The target was an EAL domain-containing protein from Vibrio cholerae. Its site combined a helical stretch, bearing both greasy and charged side chains, with nearby strands and a loop near the C-terminus.

Target sequence: MLIGTCGSNIPLQEKLDNIIPFYQPIVDKCNRVKGYEVLARRREGSSYLGINFSTMTPKEILSIDITMLRKILIDLPFLGELGINILSINLSPELDCPIYQELLLQVLLESKRYCIENWLEVLEFANIDESQKKILNKMIDFGARIACDDFGTLTCNFQRVLDFPYQIIKLDRSLLLKASDDIHAMQMLSGLVEYLQNLNIQTVCEGVESDTHRQIANQLMSEYQQGYIYGMPSLLASVNKPSLI

Starting binder, 72 residues in three helices: PPPPPPPLSDDASDDEVIERAIELMMEFLDAYDDGDDDDFDIEEYYEVFDAAFDRGLLQEVNRLVRELRAAS

The two are predicted to dock like this:
């Protein structure tokens, strides 16, 4: 029985104490922190490890994603005190789960209380069927913006951008690397960013790890950047320090 | 230095859960303001706030924290 449905108090066995949110800065054109992307980490002793989702069952993935939404709800008042405007969340492939949807709606509604816009990042290689499109449109009505992750990989192509009204496109690091080595690749990528802007689609340059990458991202005129030069993913308490970037 | 208070028990009242959650969040915000994140016990933070969440108390905790912050 799901918590929050029909008043049942039967807890989900999928509450995972060792799954902890980490926060990675998202900066604007002026290199000011505008928000964070939330990333799951697994605590092991005093260490926090990345999670390999490719080895997990759908139930295991859902358990992690539900845990993450619960902890995001817990963290939102602190995030509101930081004065950020963006919180980007990786959307579960188990989007059809009613518990997940209810928690996600709670995150969207509570985020509005703190003037935080939620981005919902969609794994591009998954097909978005008509049922999932209805769910995403509902989330948009509640204030979310839908982001296409990993644009420029084998699974993300231009036709998929045209087939679903993404509001944000995250440009894979490989595109920045190509543009740094090839002026014609730079010209094409700049044209793509401008085209997306004319469609009211914003872009994020990912994988900005050096001054060279930052210069390329700046030349592209993308609205946002992410990468280790602006801060690695960190625990909630440690986000105090991104204002010093 | 005095010993830390005992962990919140499973049979704690709703008022006890609310009071502890507010205390932890205010301590967290104070540590953030001072830049001293070494003292933050993230394990206790999620333990107490998960209890508040499971009991349907999270919104009341959040409201009270906002009121206390506005008064300071």
């Amino acid at each position: 029985m799901l918590i929050g449905t029909c008043g049942s108090n039967i807890p989900l066995q999928e509450k995972l104490d060792n799954i902890i949110p980490f926060y990675q800065p998202i900066v604007d054109k002026c290199n000011r922190v505008k928000g964070y992307e939330v990333l799951a980490r697994r605590r092991e002793g005093s260490s926090y490890l990345g999670i390999n989702f490719s080895t997990m069952t759908p139930k295991e993935i859902l358990s992690i994603d539900i845990t993450m939404l619960r902890k995001i709800l817990i963290d939102l008042p602190f995030l509101g005190e930081l004065g950020i405007n963006i919180l980007s969340i990786n959307l579960s492939p188990e989007l059809d789960c009613p518990i997940y949807q209810e928690l996600l709606l709670q995150v969207l509604l509570e985020s509005k209380r703190y003037c935080i816009e939620n981005w919902l990042e969609v794994l591009e290689f998954a097909n978005i069927d008509e049922s999932q499109k209805k769910i995403l449109n509902k989330m948009i009505d509640f204030g979310a913006r839908i982001a296409c992750d990993d644009f420029g990989t084998l699974t993300c192509n231009f036709q998929r951008v045209l087939d679903f009204p993404y509001q944000i496109i995250k440009l894979d690091r490989s595109l920045l690397l190509k543009a740094s080595d090839d002026i014609h690749a730079m010209q094409m990528l700049s044209g793509l960013v401008e085209y997306l802007q004319n469609l009211n689609i914003q872009t994020v340059c990912e994988g900005v790890e050096s001054d060279t990458h930052r210069q390329i991202a700046n030349q592209l005129m993308s609205e946002y950047q992410q990468g280790y030069i602006y801060g690695m993913p960190s625990l909630l308490a440690s986000v105090n320090k991104p204002s010093l970037i | 230095p005095p010993p830390p208070p005992p962990p919140l028990s499973d049979d704690a009242s709703d008022d006890e859960v609310i009071e502890r959650a507010i205390e932890l969040m205010m301590e967290f915000l104070d540590a953030y303001d001072d830049g001293d994140d070494d003292d933050f016990d993230i394990e206790e933070y999620y333990e107490v706030f998960d209890a508040a969440f499971d009991r349907g108390l999270l919104q009341e905790v959040n409201r009270l924290v906002r009121e206390l912050r506005a008064a300071s």

Nothing was tested at the bench, so every structure and every effect on binding here is a model's prediction.

At the start, the binder's first helix lay against the target's Phe78, its second against Arg70, Ile74 and Asp75, and its third against Pro77 and Glu81. Each mutant of the binder was built on, and compared with, the best design so far, which I call the template.

The first mutant, Y45F/Y46F/F53M/L58I, scored far below the template. Both second-helix tyrosines had hydrogen-bonded to the target's Asp75, which phenylalanine, lacking the hydroxyl, cannot do. That may have mattered, but the model could not place this binder reliably, and four simultaneous substitutions left the cause open.

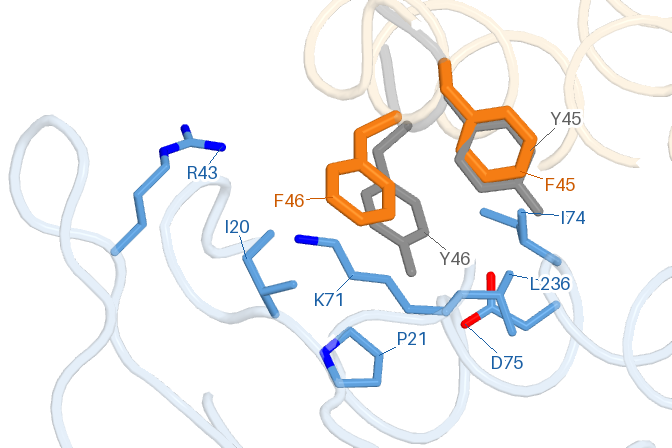
Y45F and Y46F are overlaid on the earlier pose near the target's Ile74 and Asp75, with old side chains gray, new ones orange and target residues blue. In every panel, a dashed line is a polar contact in that particular model; the text follows the consensus of the predictions, so the two can differ.

With F53N/L58M, predicted binding was much weaker. The binder's Phe53 had rested on the target's Arg70, Leu73 and Leu103, and its Leu58 on Leu73 and Ile74. Neither replacement kept a consistent contact, and the binder shifted. Small, polar asparagine was plausibly a poor match for that greasy patch.

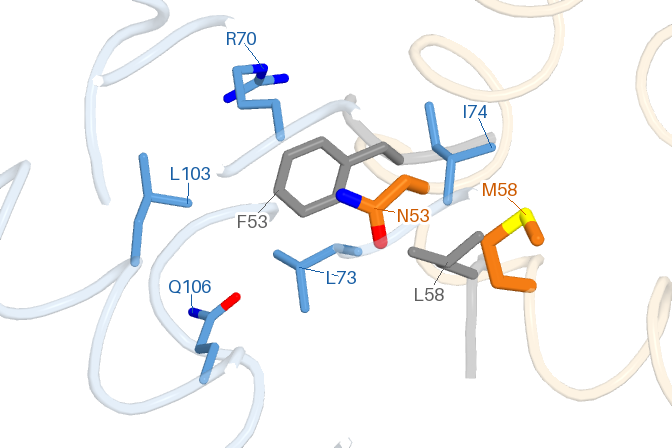
F53N and L58M appear with the target's Arg70, Leu73, Ile74 and Leu103.

D50L/F53L was more likely to bind, by the model, and became the template. The binder's Asp50 had formed a salt bridge with the target's Arg70, but also sat near the negative Asp17. Leu50 instead nestled against Arg70 and Ile74, while Leu53 kept Arg70 and Leu73. Trading a conflicted charge for nonpolar contact may explain the gain, though neither substitution was tried alone.

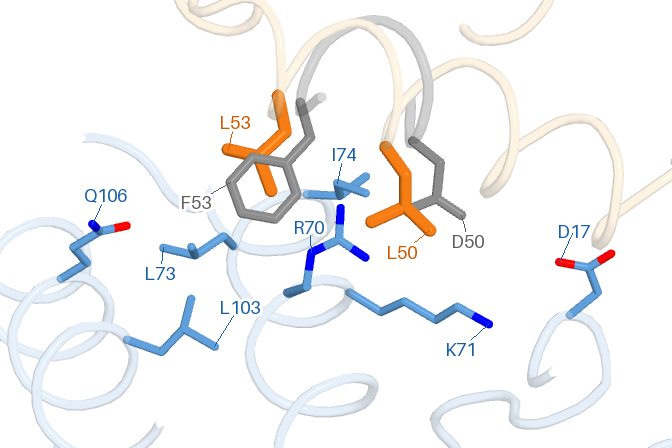
D50L and F53L are shown among the target's Asp17, Arg70, Leu73 and Ile74.

E43Q/Q59K scored level with this template and was set aside. Position 43, in the second helix, exchanged contact with the target's Arg43 for a hydrogen bond to its Asn18. In the third helix, Lys59 brought a positive charge near the target's Arg113, with no evident net cost.

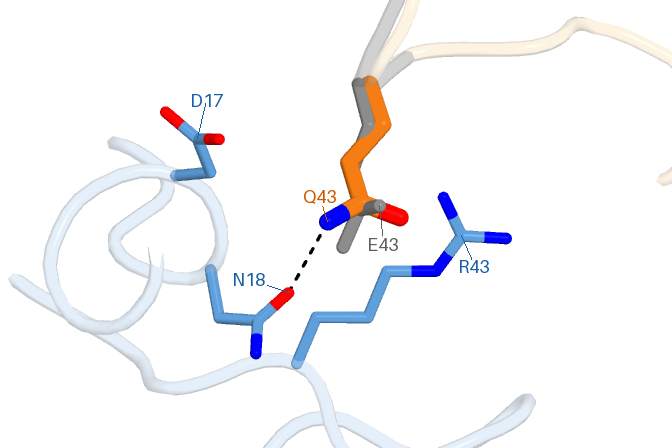
E43Q is drawn beside the target's Asp17, Asn18 and Arg43.

Predicted binding was about the same for D37L/I42Y, so the template stayed. Loop position 37 gave up a hydrogen bond to the target's Ser238 and leaned on Ala237. The binder's Tyr42 kept the target's Ile20, reached Leu235 and hydrogen-bonded to the Ala237 backbone. Gains and losses may have cancelled.

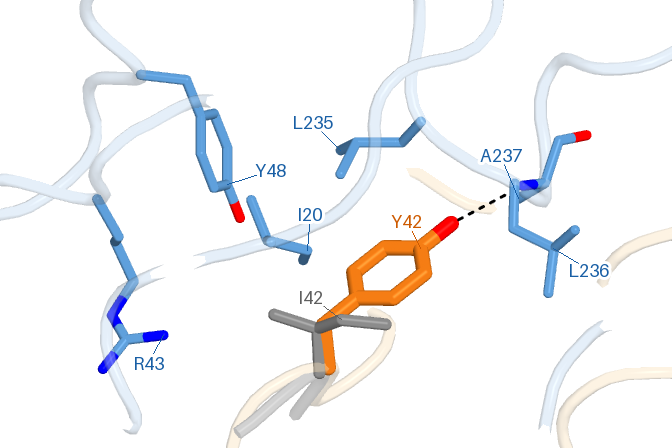
I42Y is shown with the target's Ile20, Leu235 and Ala237.

E43T/F49Y left the design about as likely to bind, by the model, and was not kept. The binder's Thr43 hydrogen-bonded to the target's Arg43, which glutamate had rested against. Tyr49 met the target's Ile74 as phenylalanine had, its hydroxyl finding no partner across the interface.

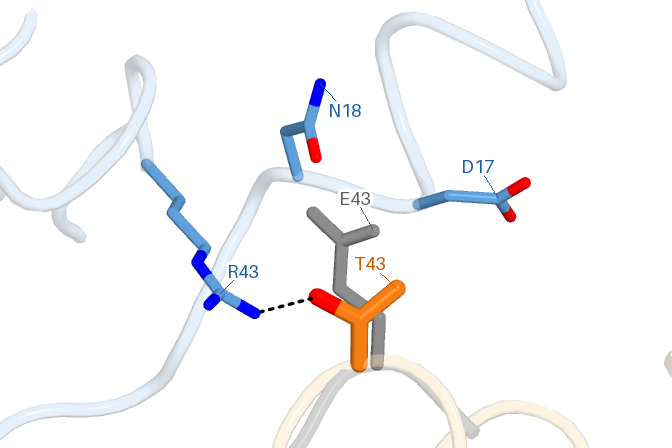
E43T appears next to the target's Asn18 and Arg43.

For F49L/L58K, predicted binding hardly moved, and the template held. Both positions still touched the target's Ile74. Lysine has a long hydrocarbon stem, which could have stood in for leucine at the binder's position 58.

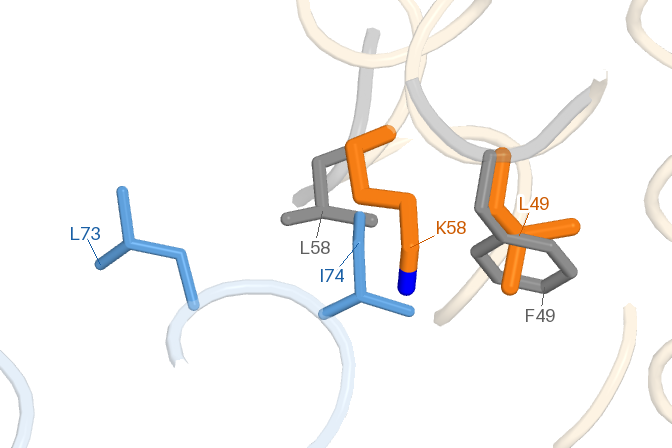
F49L and L58K are drawn with the target's Leu73 and Ile74.

F28M/D37M/Y46E/R69H was far less likely to bind, by the model. No dependable pose emerged. The binder's Tyr46 had spanned the target's Ile20, Pro21, Lys71, Ile74 and Asp75, and glutamate would replace that broad ring with a negative charge near an aspartate. Still, the other substitutions also altered contacts, including Arg69's salt bridge to the target's Glu81.

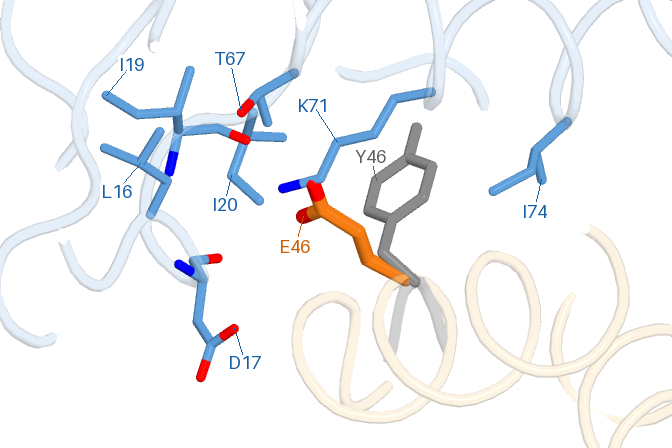
Y46E is overlaid on the earlier pose near the target's Ile20, Lys71 and Ile74.

F28L/L29H/Q59D/R63A scored above the template and replaced it. In the first helix, Leu28 kept phenylalanine's contacts with the target's Phe78, Leu236 and Ala237. His29 retained Phe78 and added Glu81, perhaps because a polar ring suits a border between aromatic and acidic surface. The binder's Asp59 sat near the target's like-charged Glu110, and position 63 had no lasting contact before or after, so contacts offered no reason for those two to help. No single substitution could be credited.

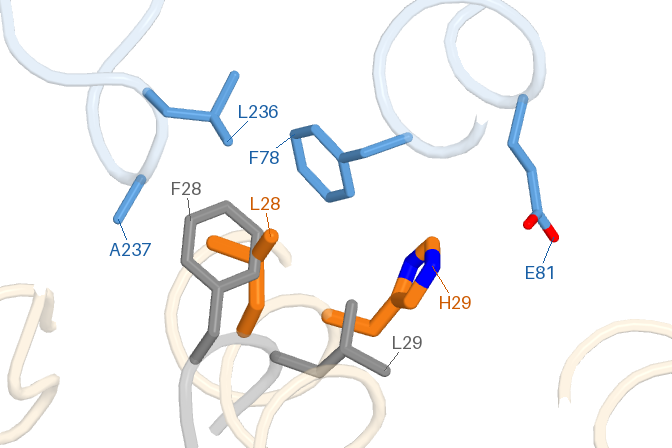
F28L and L29H are shown against the target's Phe78, Glu81, Leu236 and Ala237.

Y45F/F49N scored on a par with the new template and was left behind. The binder's Phe45 lost the hydrogen bond to the target's Asp75 but stayed against Ile74 and Leu236, and Asn49 still reached Ile74. Here, at least, the hydroxyl at 45 appeared dispensable.

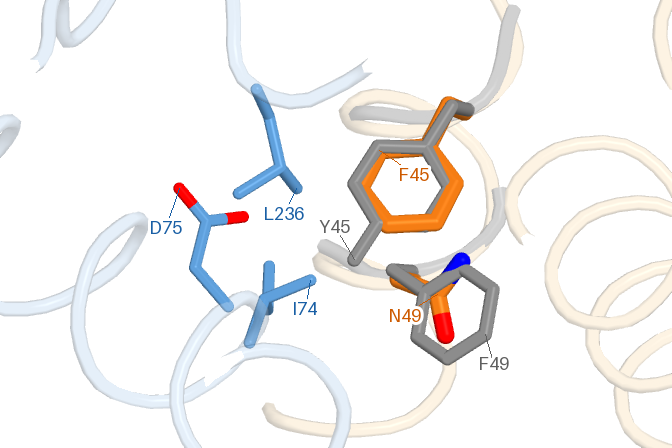
Y45F and F49N appear with the target's Ile74, Asp75 and Leu236.

S9P/N62H made little difference to predicted binding and was not adopted. Position 9 lay in a loop with no regular target contact, while the binder's His62 rested on the target's Pro77 just as asparagine had.

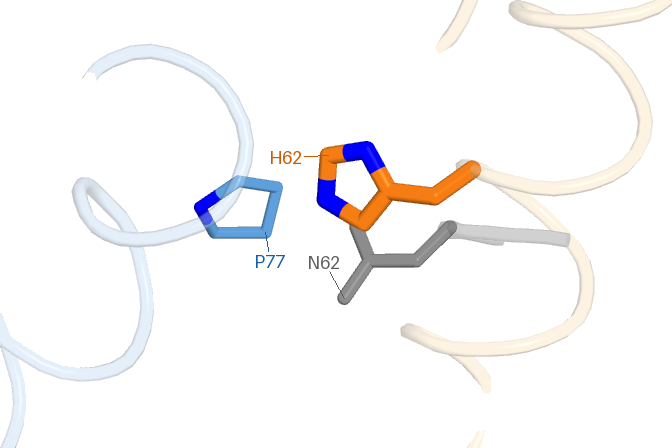
N62H is drawn beside the target's Pro77.

The model rated E23W/F49N about as likely to bind as the template, which remained. Neither glutamate nor tryptophan at first-helix position 23 engaged the target consistently. The binder's Asn49 again kept contact with the target's Ile74, suggesting that this position did not need a ring.

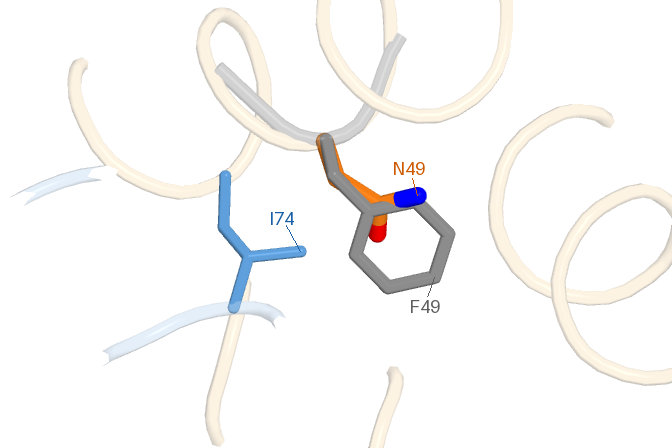
F49N is shown next to the target's Ile74.

Predicted binding was far weaker with M26V/Y45F. The binder took a different pose, its Phe45 leaving the target's Ile74 and Leu236 for Glu102. Since Y45F had been tolerated earlier, suspicion fell on M26V or the combination. Position 26 had no stable target contact either way, but valine, which favors helices less than methionine, might have disturbed the binder's own fold.

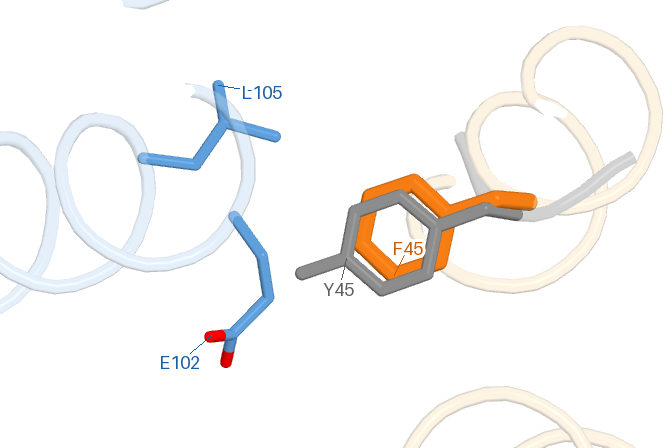
Y45F appears with the target's Glu102 and Leu105, the old binder superimposed on the new pose.

E43F/Y45N scored well below the template. The binder's Glu43 had by now formed a salt bridge with the target's Arg43. In a changed pose, Phe43 settled among the target's Leu104, Leu105 and Leu108, and Asn45 held no regular contact. Losing the ring at 45 while exposing one at 43 may have favored another greasy surface.

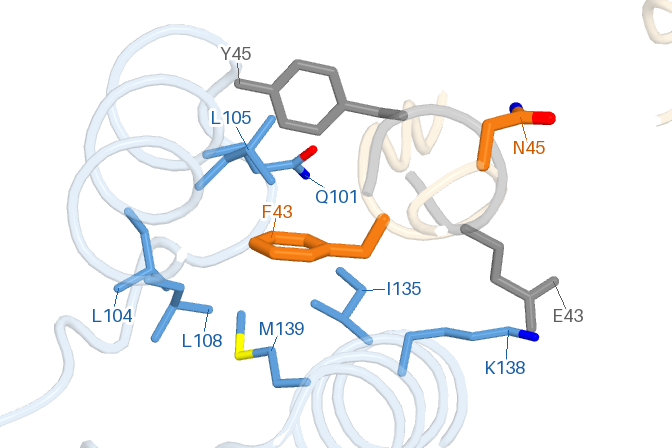
E43F and Y45N are drawn near the target's Leu104, Leu105 and Leu108, with the old binder laid onto the new pose.

By the model, D37N/E43Y/Y46F/L58F was much less likely to bind. The binder moved elsewhere, with its Tyr43 and Phe46 against the target's Phe158, Asn37 against Tyr195 and Phe58 against Met188. The substitutions had removed both the salt bridge at 43 and the hydroxyl at 46, which may have helped specify the original site.

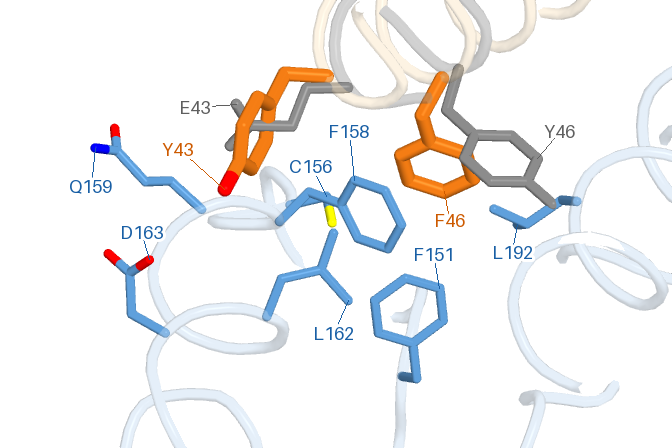
E43Y and Y46F are shown around the target's Phe151, Phe158 and Leu162, with the old binder aligned to the new pose.

Y46G/R69W gave much weaker predicted binding. The model found no convincing placement. Glycine removed the binder's Tyr46 side chain altogether and tends to loosen a helix, while tryptophan could not replace Arg69's salt bridge to the target's Glu81. Either could have been responsible.

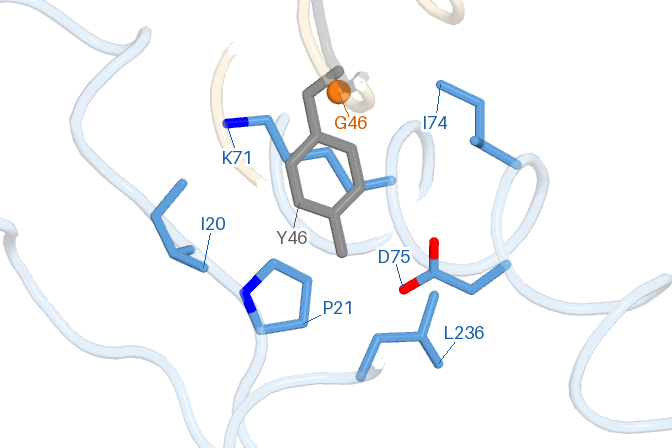
Y46G is overlaid on the earlier pose beside the target's Ile20, Pro21, Ile74 and Asp75.

L28D/E43S/F49Y/L50I scored far beneath the template. Its pose was too uncertain to read. F49Y had been tolerated before, whereas Asp28 would put a charge against the target's nonpolar Phe78 and Leu236. That made it a plausible culprit, though isoleucine might also have fitted the target's Arg70 and Ile74 less well than the binder's Leu50.

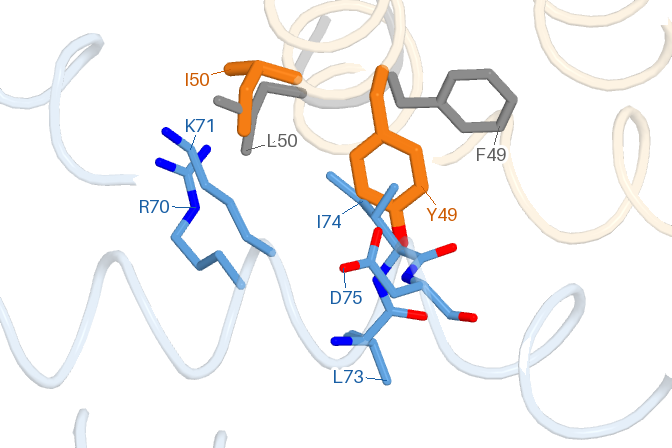
F49Y and L50I are placed on the earlier pose near the target's Arg70 and Ile74.

For M25A/H29F/D37S/Y45F, predicted binding was far weaker. Again no trustworthy pose appeared. The binder's Met25 and His29 had both touched the target's Phe78, and its Asp37 had hydrogen-bonded to Ser238. Shortening 25 and making 29 nonpolar beside the target's Glu81 could have spoiled the first helix's fit, but the effects could not be separated.

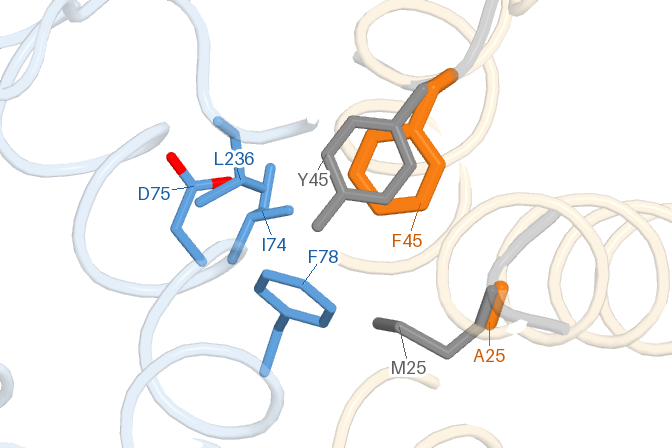
M25A and Y45F are overlaid on the earlier pose with the target's Ile74, Asp75, Phe78 and Leu236.

The best design therefore carried F28L/L29H/D50L/F53L/Q59D/R63A. It scored above the starting binder, and its interface was predicted with confidence.

Final sequence: PPPPPPPLSDDASDDEVIERAIELMMELHDAYDDGDDDDFDIEEYYEVFLAALDRGLLDEVNALVRELRAAS

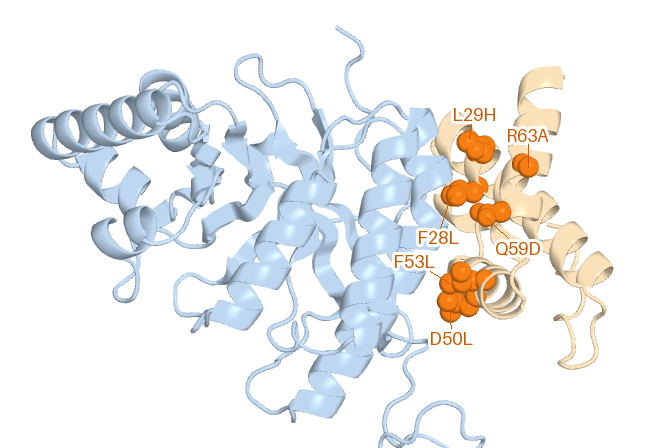
The whole final complex shows the target in pale blue, the binder in pale orange and the side chains that differ from the start as orange spheres.

So what did this target want? The predictions favored nonpolar cover over its Ile74 and Phe78, edged with polar partners. On the binder's second helix, that meant Tyr46 hydrogen-bonded to the target's Asp75, an aromatic ring at 45, and leucines at 50 and 53 against the target's Arg70. On the first helix, it meant Met25, Leu28, His29 and Tyr32 around the target's Phe78. The binder's Glu43, Asp54 and Arg69 supplied salt bridges to the target's Arg43, Arg70 and Glu81, respectively, although 43 also accepted glutamine or threonine. Binder positions 42, 49 and 62 tolerated change with no predicted gain.

The predictions argued most consistently against replacing the binder's Tyr46, since every mutant that did so scored far lower. They also disfavored designs with a charge at 28, an aromatic ring at 43, asparagine at 45 or 53, or valine at 26. Each of those substitutions came with others, so these warnings remain inferences.